Target, an XRE family transcriptional regulator from Rhodospirillales: MILQSAYGILSHVGVCNTKAQFSRDWLGASPSYFTSMEARQRQPNMMVLMGLAARLELLVDRLAGDPRYQDQRGLLERLLGDLWDDMRARALAAAPKCRAAGLCQ

Starting minibinder, 72 residues: MSEEEKITEEDLRELIEVIEFVLKHRHKIKNPRFIRRIIEVGELMRERAAERGIDSEILEELKKLLEALKKQ

Folding the sequences together gives this model.
């Protein structure tokens, strides 16, 4: 699950120490949000993912040029690519295709 | 059989909040790829919401914010 990957990287960097902190500070949600999603194996909505992506971009920029975090920065950039691919796929899949004349009718 | 998640007015209000957050921190964001990605997904979501007939006031606000991102 992409949230578990984000939590693991953030914990490894040392900016997030608990799942409750991850939920509040990185997902913008209630403290139990992440553990609830894990327990129910639910996928987060796009807005949670987009907010996470924005916060991760800020972190990547803060870590830029610090050789101590070069590997973690690479993992974060990979994760961001996966987040955007997921969000793009969801946006493309969500709506009916009525633009082709008469084919939806 | 799970229901497909559909774009709602609440989703668009949350998207607006995310874009406002990005604009507030725009000077800290050095990766132009991130801005392009937000614009791309945001435009897709606005188009899908318009197809569902979501309120035009929210769509106009989203459009204005996306244009502000493009100027940055």
């Amino acid at each position: 699950m992409i949230l578990q990957s984000a939590y693991g990287i953030l914990s490894h960097v040392g900016v997030c120490n608990t799942k409750a902190q991850f939920s509040r500070d990185w997902l913008g949600a209630s403290p139990s949000y992440f553990t609830s999603m894990e327990a129910r194996q639910r996928q987060p909505n796009m807005m949670v993912l987009m907010g996470l992506a924005a916060r991760l971009e800020l972190l990547v920029d803060r870590l830029a040029g610090d050789p101590r975090y070069q590997d973690q920065r690479g993992l974060l950039e990979r994760l961001l690519g996966d987040l955007w691919d997921d969000m793009r796929a969801r946006a493309l899949a969500a709506a009916p295709k009525c633009r082709a004349a008469g084919l939806c009718q | 059989m799970s229901e497909e998640e559909k774009i709602t007015e609440e989703d668009l209000r949350e998207l607006i909040e995310v874009i406002e957050f990005v604009l507030k921190h725009r000077h800290k964001i050095k990766n132009p790829r991130f801005i392009r990605r937000i614009i791309e997904v945001g435009e897709l979501m606005r188009e899908r919401a318009a197809e569902r007939g979501i309120d035009s006031e929210i769509l106009e606000e989203l459009k204005k914010l996306l244009e502000a991102l493009k100027k940055q």

The site on the target is mostly helical. It offers nonpolar side chains such as M46, M47, M50, A54, L58, W84, M87 and A91, alongside polar ones such as N45, E57 and D61. None of these binders has been made or assayed, so every structure and binding effect is a prediction. Mutations always belong to the binder, and each design is compared with the parent sequence, the best one so far.

Problem: The starting binder has no reliably modelled position on the target, so its contacts are unknown. What do D11->E, E14->D and L15->A, all in helix 1, do?

Solution: Predicted binding is essentially unchanged, and the parent sequence stays. Resizing two acids and trimming a leucine still leaves the binder without a settled placement, so there are no contacts to interpret.

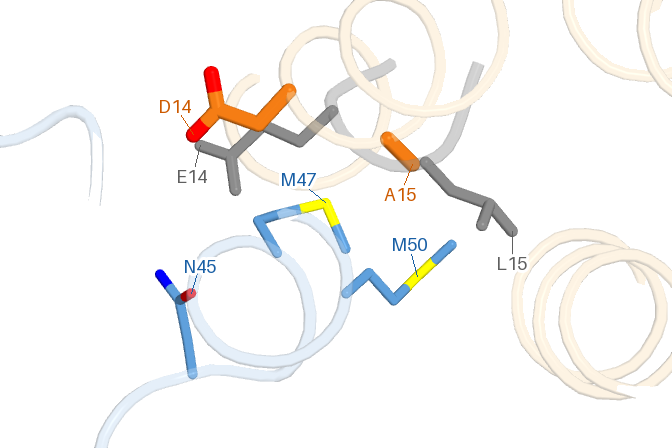
L15->A and E14->D are shown with target N45, M47 and M50, with old side chains in gray, new ones in orange and target residues in blue. Dashes in these pictures mark polar contacts in a single prediction; the description keeps to bonds found in a majority of the models.

Problem: Binder I38, in helix 2, likewise has no contacts that can be trusted. What happens with I38->F?

Solution: Predicted binding is far stronger, and this design becomes the parent sequence. The binder now takes a defined position, with F38 against target M50 and W84. A broad aromatic ring probably covers this methionine and tryptophan surface better than a branched isoleucine can.

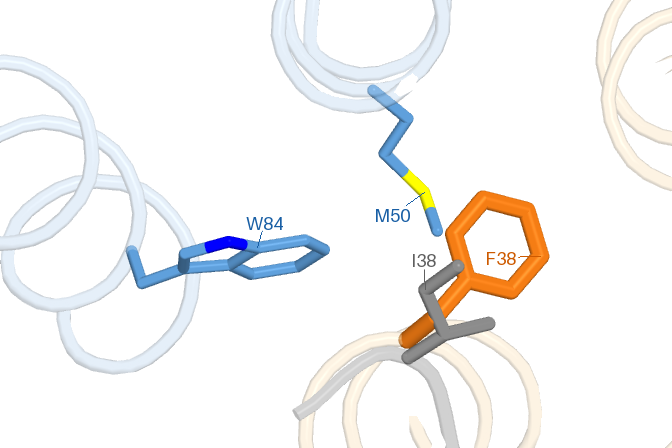
I38->F is shown with target M50 and W84.

Problem: Binder S2, in a loop, has no lasting contact, E14 touches target M47, and F34 in helix 2 lies against target A53, A54, E57 and W84. How do S2->W, E14->H and F34->L fare?

Solution: The trio is predicted to destabilize the complex greatly and is discarded. W2 reaches target Q43 and H14 stays on M47, but L34 loses both alanines, and binder V18 leaves target M50. New polar contacts elsewhere do not compensate. Losing the flat ring over the alanines is a plausible cause, though it is not isolated.

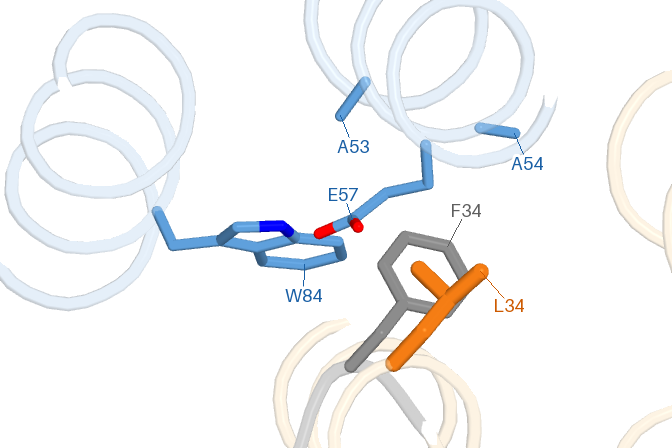
F34->L is shown with target A53, A54, E57 and W84.

Problem: Binder D11 rests against target M47. What does D11->E do by itself?

Solution: The design ties with the parent sequence in silico and is not kept. E11 still touches target M47 and carries the same charge, so the extra methylene seems to add little.

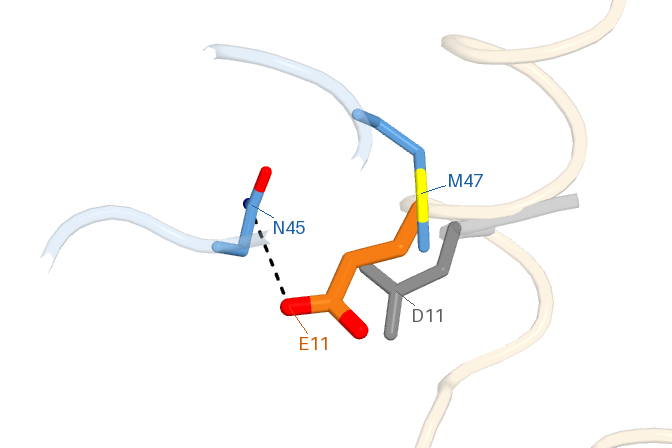
D11->E is shown with target N45 and M47.

Problem: In a binder loop, E5 forms a salt bridge with target R90. What follows from E5->I?

Solution: Predicted binding holds steady, and E5 stays. Isoleucine gives up the charge pairing but lies against target R90 and A94, perhaps an even trade.

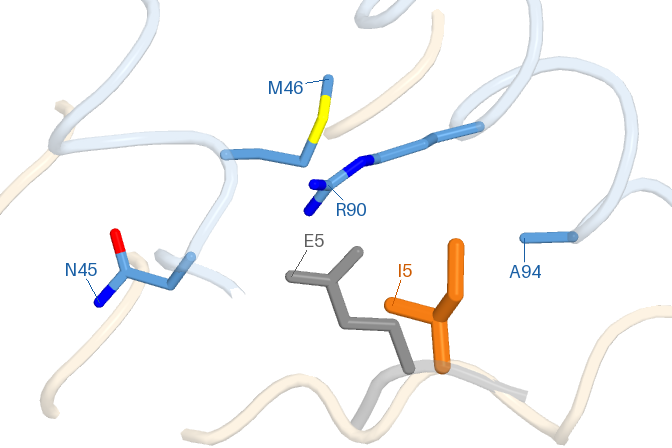
E5->I is shown with target N45, M46, R90 and A94.

Problem: Binder V41, in helix 2, touches target M50 and W84, while S2 and the helix 3 residue S56 have no persistent contacts. What comes of S2->N, V41->M and S56->P?

Solution: This set is predicted to strengthen binding greatly, and all three mutations enter the parent sequence. M41 keeps valine's partners and adds target M46, M87 and A91, whereas N2 and P56 remain unengaged. Binder D11 and E14 gain hydrogen bonds to target N45, although F38 leaves target W84 and E40 loses a salt bridge to target R88. Flexible methionine probably fills a nonpolar hollow, but its share cannot be separated from those of the other mutations.

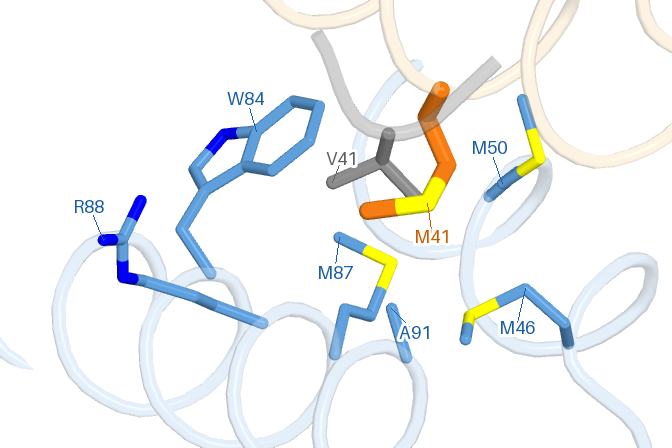
V41->M is shown with target M46, M50, W84, M87, R88 and A91.

Problem: Binder E51, in helix 2, has no regular partner on the target. Does E51->D matter?

Solution: No real change in binding is predicted, and the parent sequence stands. D51 also stays off the target. Binder E47 gains a salt bridge to target R99, with no evident benefit.

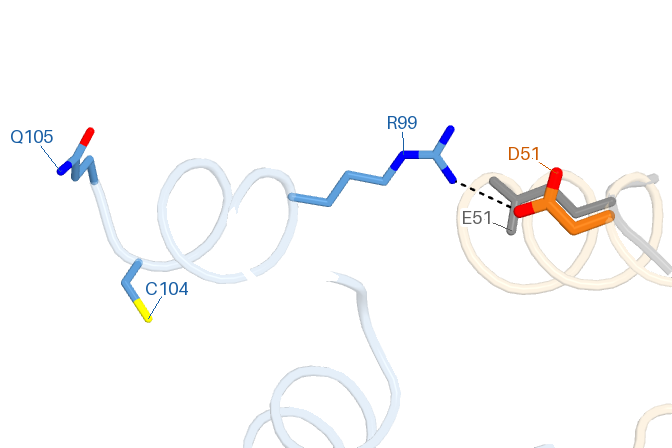
E51->D is shown with target R99, C104 and Q105.

Problem: Binder E14 hydrogen-bonds to target N45 and touches M47, R37 leans on target W84, and M41 sits in its nonpolar hollow. What about E14->T, R37->V and M41->N?

Solution: Predicted binding is far weaker, so the design is dropped. T14 loses the hydrogen bond, V37 still meets target W84, and N41 no longer reaches target M46, M87 or A91. A short polar amide likely suits this greasy spot poorly, though the other mutations may contribute.

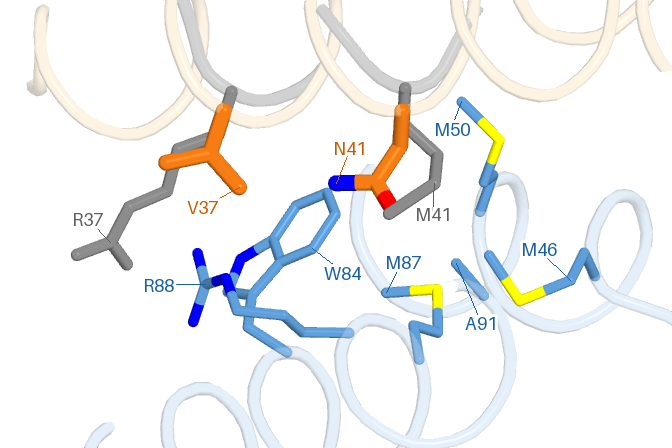
M41->N and R37->V are shown with target M46, M50, W84, M87 and A91.

Problem: Binder E14 engages target N45 and M47, K28 touches target L58, and K30 lies against target D61, hydrogen-bonding to it through the binder backbone. How do E14->R, K28->V and K30->T compare?

Solution: They leave predicted binding about level and are not carried forward. R14 hydrogen-bonds to the backbone of target L27 and G28 and touches M47 and V48. V28 meets target L58, D61 and R62, while T30 only grazes D61. Gains and losses may cancel.

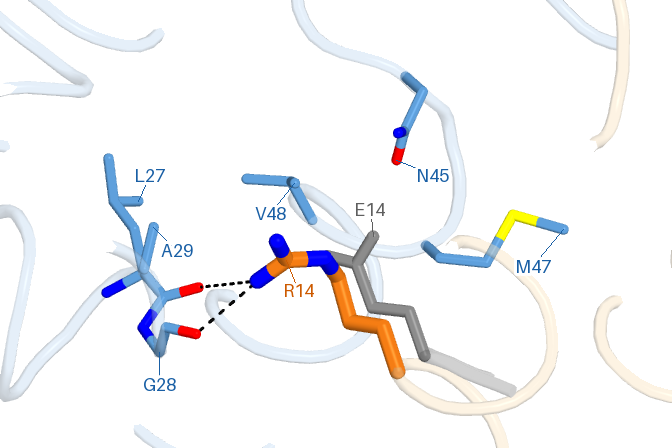
E14->R is shown with target L27, G28, N45, M47 and V48.

Problem: Binder G42, in helix 2, makes only glancing contact with target M50. What is the effect of G42->L?

Solution: The mutation is predicted to impair binding, and glycine stays. L42 does settle against target M50, but binder D11 loses its hydrogen bond to target N45, and binder R48 lets go of target A91. The added bulk may nudge the helices out of place, so a local gain can carry a cost elsewhere.

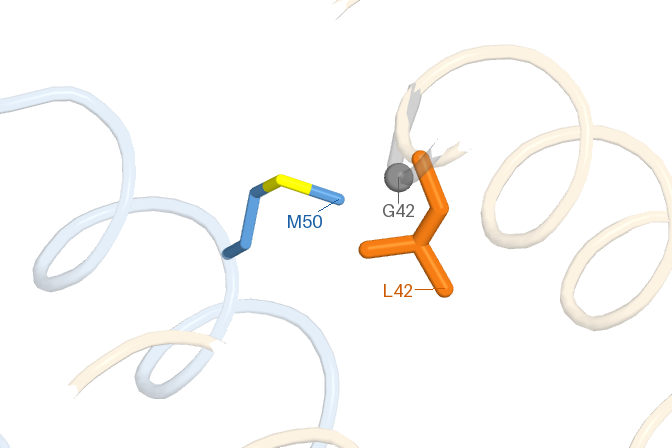
G42->L is shown with target M50.

Problem: Binder D11 engages target N45 and M47, F21 in helix 1 covers target A54, R55 and L58, and F34 covers target A53, A54, E57 and W84. What do D11->N, F21->I and F34->Y bring?

Solution: The design underperforms by a wide margin in silico and is set aside. The binder can no longer be placed with confidence, so contacts cannot explain the result. Removing the ring at 21 or burying a hydroxyl at 34 could be responsible, as could neutralizing position 11.

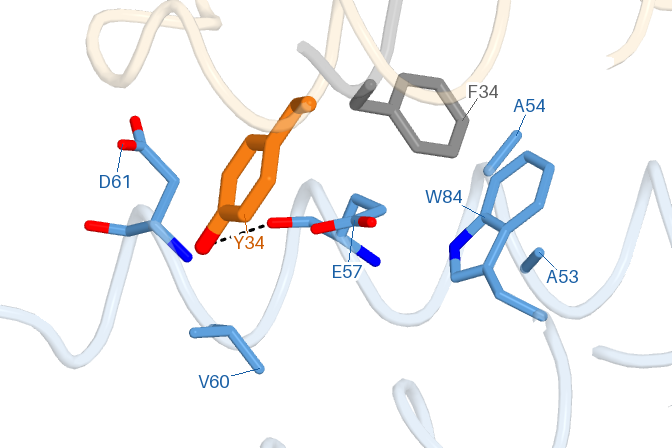
F34->Y is shown with target A53, A54, E57, V60, D61 and W84.

Problem: Binder E4, in a loop, brushes target Q43, E14 engages target N45 and M47, and K28 touches target L58. Where do E4->Y, E14->K and K28->N lead?

Solution: The complex is predicted to be about as stable as before, and the parent sequence remains. Y4 rests on target R90 and A94, while N28 only skims target L58 and D61. Like arginine, K14 hydrogen-bonds to the backbone of target L27 and G28, suggesting that long polar side chains of either charge can find partners here.

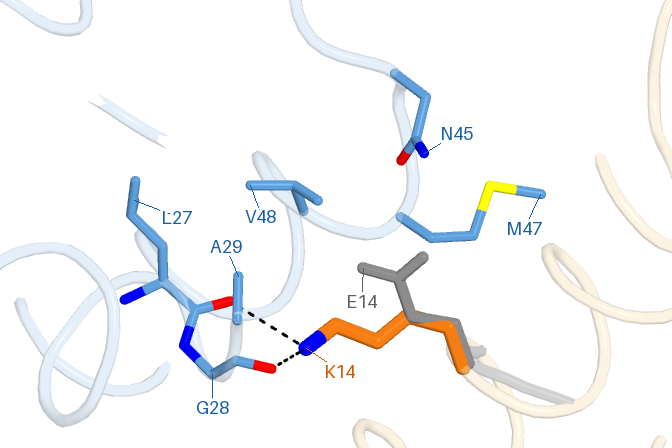
E14->K is shown with target L27, G28, N45, M47 and V48.

Problem: The binder loop residue I7 is just within reach of target M47. What does I7->L change?

Solution: The swap is neutral in silico and is not adopted. L7 meets target M47 just as lightly, as might be expected of an isomer at the edge of the interface.

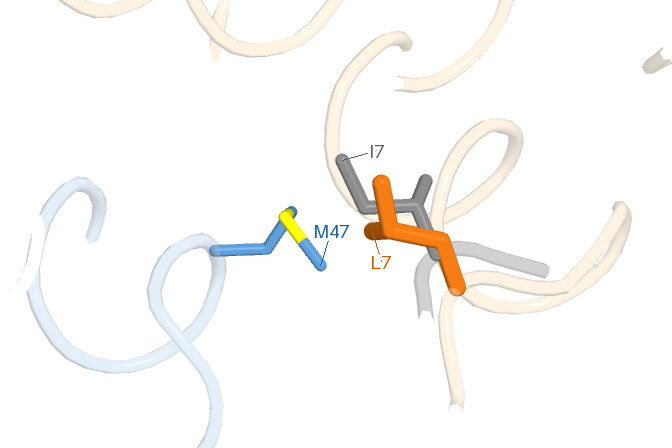
I7->L is shown with target M47.

Problem: Along binder helix 2, R37 touches target W84, M45 touches target M46 and M47, and E51 is unengaged. How do R37->F, M45->W and E51->Y turn out?

Solution: Together they are predicted to weaken binding sharply, and none is kept. F37 and W45 retain the old partners, and Y51 finds none. Binder F38 regains target W84, while E14 loses its hydrogen bond to target N45. Crowding by the larger rings is possible, but these modest contact changes do not explain so large a drop.

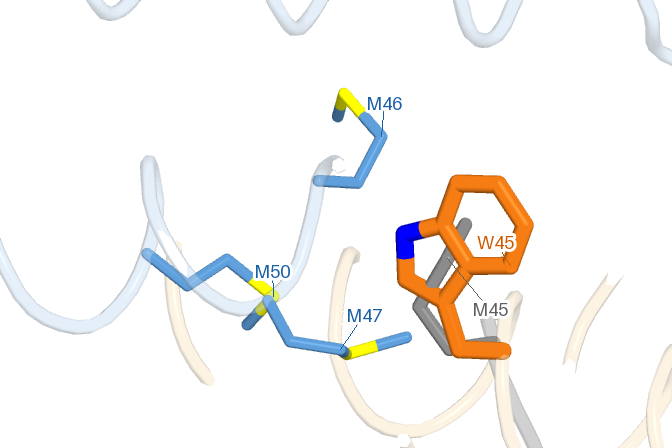
M45->W is shown with target M46, M47 and M50.

Problem: Binder F21 covers target A54, R55 and L58, K28 also meets that leucine, and E51 has no partner. What results from F21->L, K28->P and E51->D?

Solution: Predicted binding is much weaker, and the parent sequence is retained. L21 keeps only target L58, P28 disengages, and the binder shifts, with E14 moving from target N45 and M47 to G28 and R55. Since E51->D alone is neutral, suspicion falls on the lost ring, on a proline disturbing helix 1, or on both.

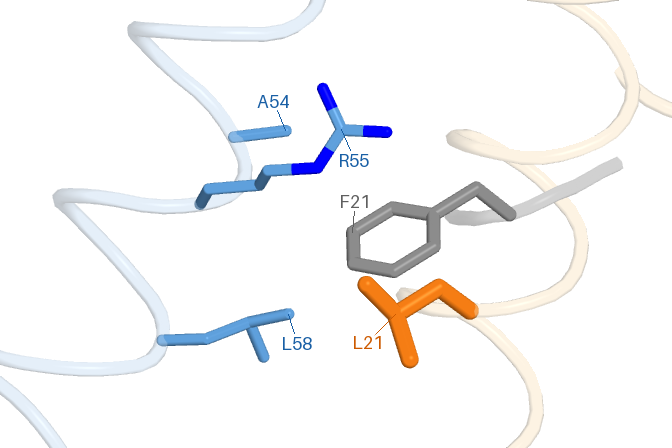
F21->L is shown with target A54, R55 and L58.

Problem: Binder F38 sits on target M50, L44 grazes target A91 and C104, and R48 lies against target A91 and hydrogen-bonds to its backbone. What do F38->Y, L44->A and R48->P do?

Solution: They are predicted to destabilize the complex severely and are rejected. Y38 hydrogen-bonds to the backbone of target M50 and A54 and also touches W84, but A44 and P48 lose contact, and binder F34 leaves target A53 and W84. The hydroxyl may displace the neighbouring ring, and proline may distort helix 2; neither effect is isolated.

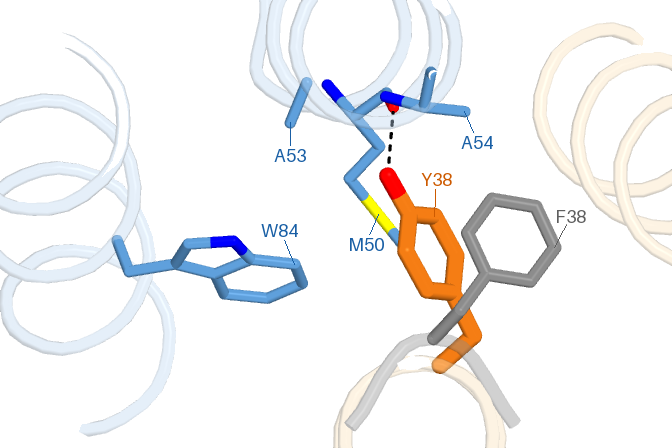
F38->Y is shown with target M50, A53, A54 and W84.

The best design overall carries S2->N, I38->F, V41->M and S56->P. It far outperforms the starting binder in silico and has a confidently modelled interface.

Final sequence: MNEEEKITEEDLRELIEVIEFVLKHRHKIKNPRFIRRFIEMGELMRERAAERGIDPEILEELKKLLEALKKQ

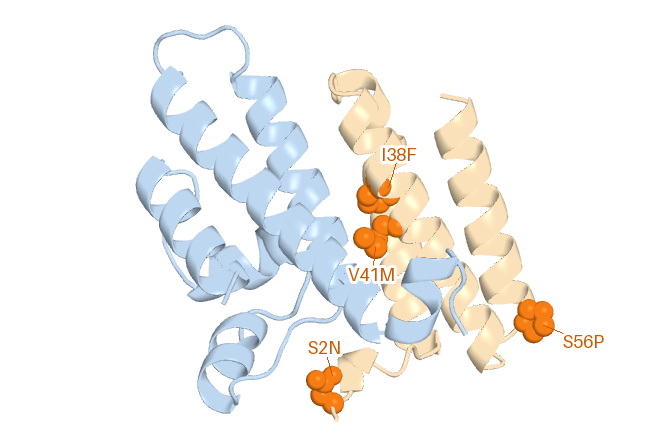
The whole final complex is shown with the target in pale blue, the binder in pale orange and the side chains that differ from the start as orange spheres.

What, then, does this target want? The predictions favor a closely fitted nonpolar face built from two binder helices. Phenylalanine at binder position 38, on target M50, has the clearest support, since it is introduced alone. Methionine at 41 appears to suit the hollow lined by target M46, M50, W84, M87 and A91. Phenylalanines at 21 and 34 cover the surface around target A54, though the evidence for 21, 34 and 41 comes from combined mutations. Binder L15, V18 and M45 complete the face around target M47 and M50.

At the rim, the predictions favor keeping hydrogen bonds, as from binder D11 and E14 to target N45 and from binder R48 to the backbone of target A91. Position 14 also appears to accept arginine or lysine, and the changes tried at loop positions 4, 5 and 7 make little difference. The predictions argue against leucine's bulk at 42 and, less certainly, against replacing the interface phenylalanines, putting a short polar residue at 41, adding large rings at 37 and 45, or placing proline within the contacting helices.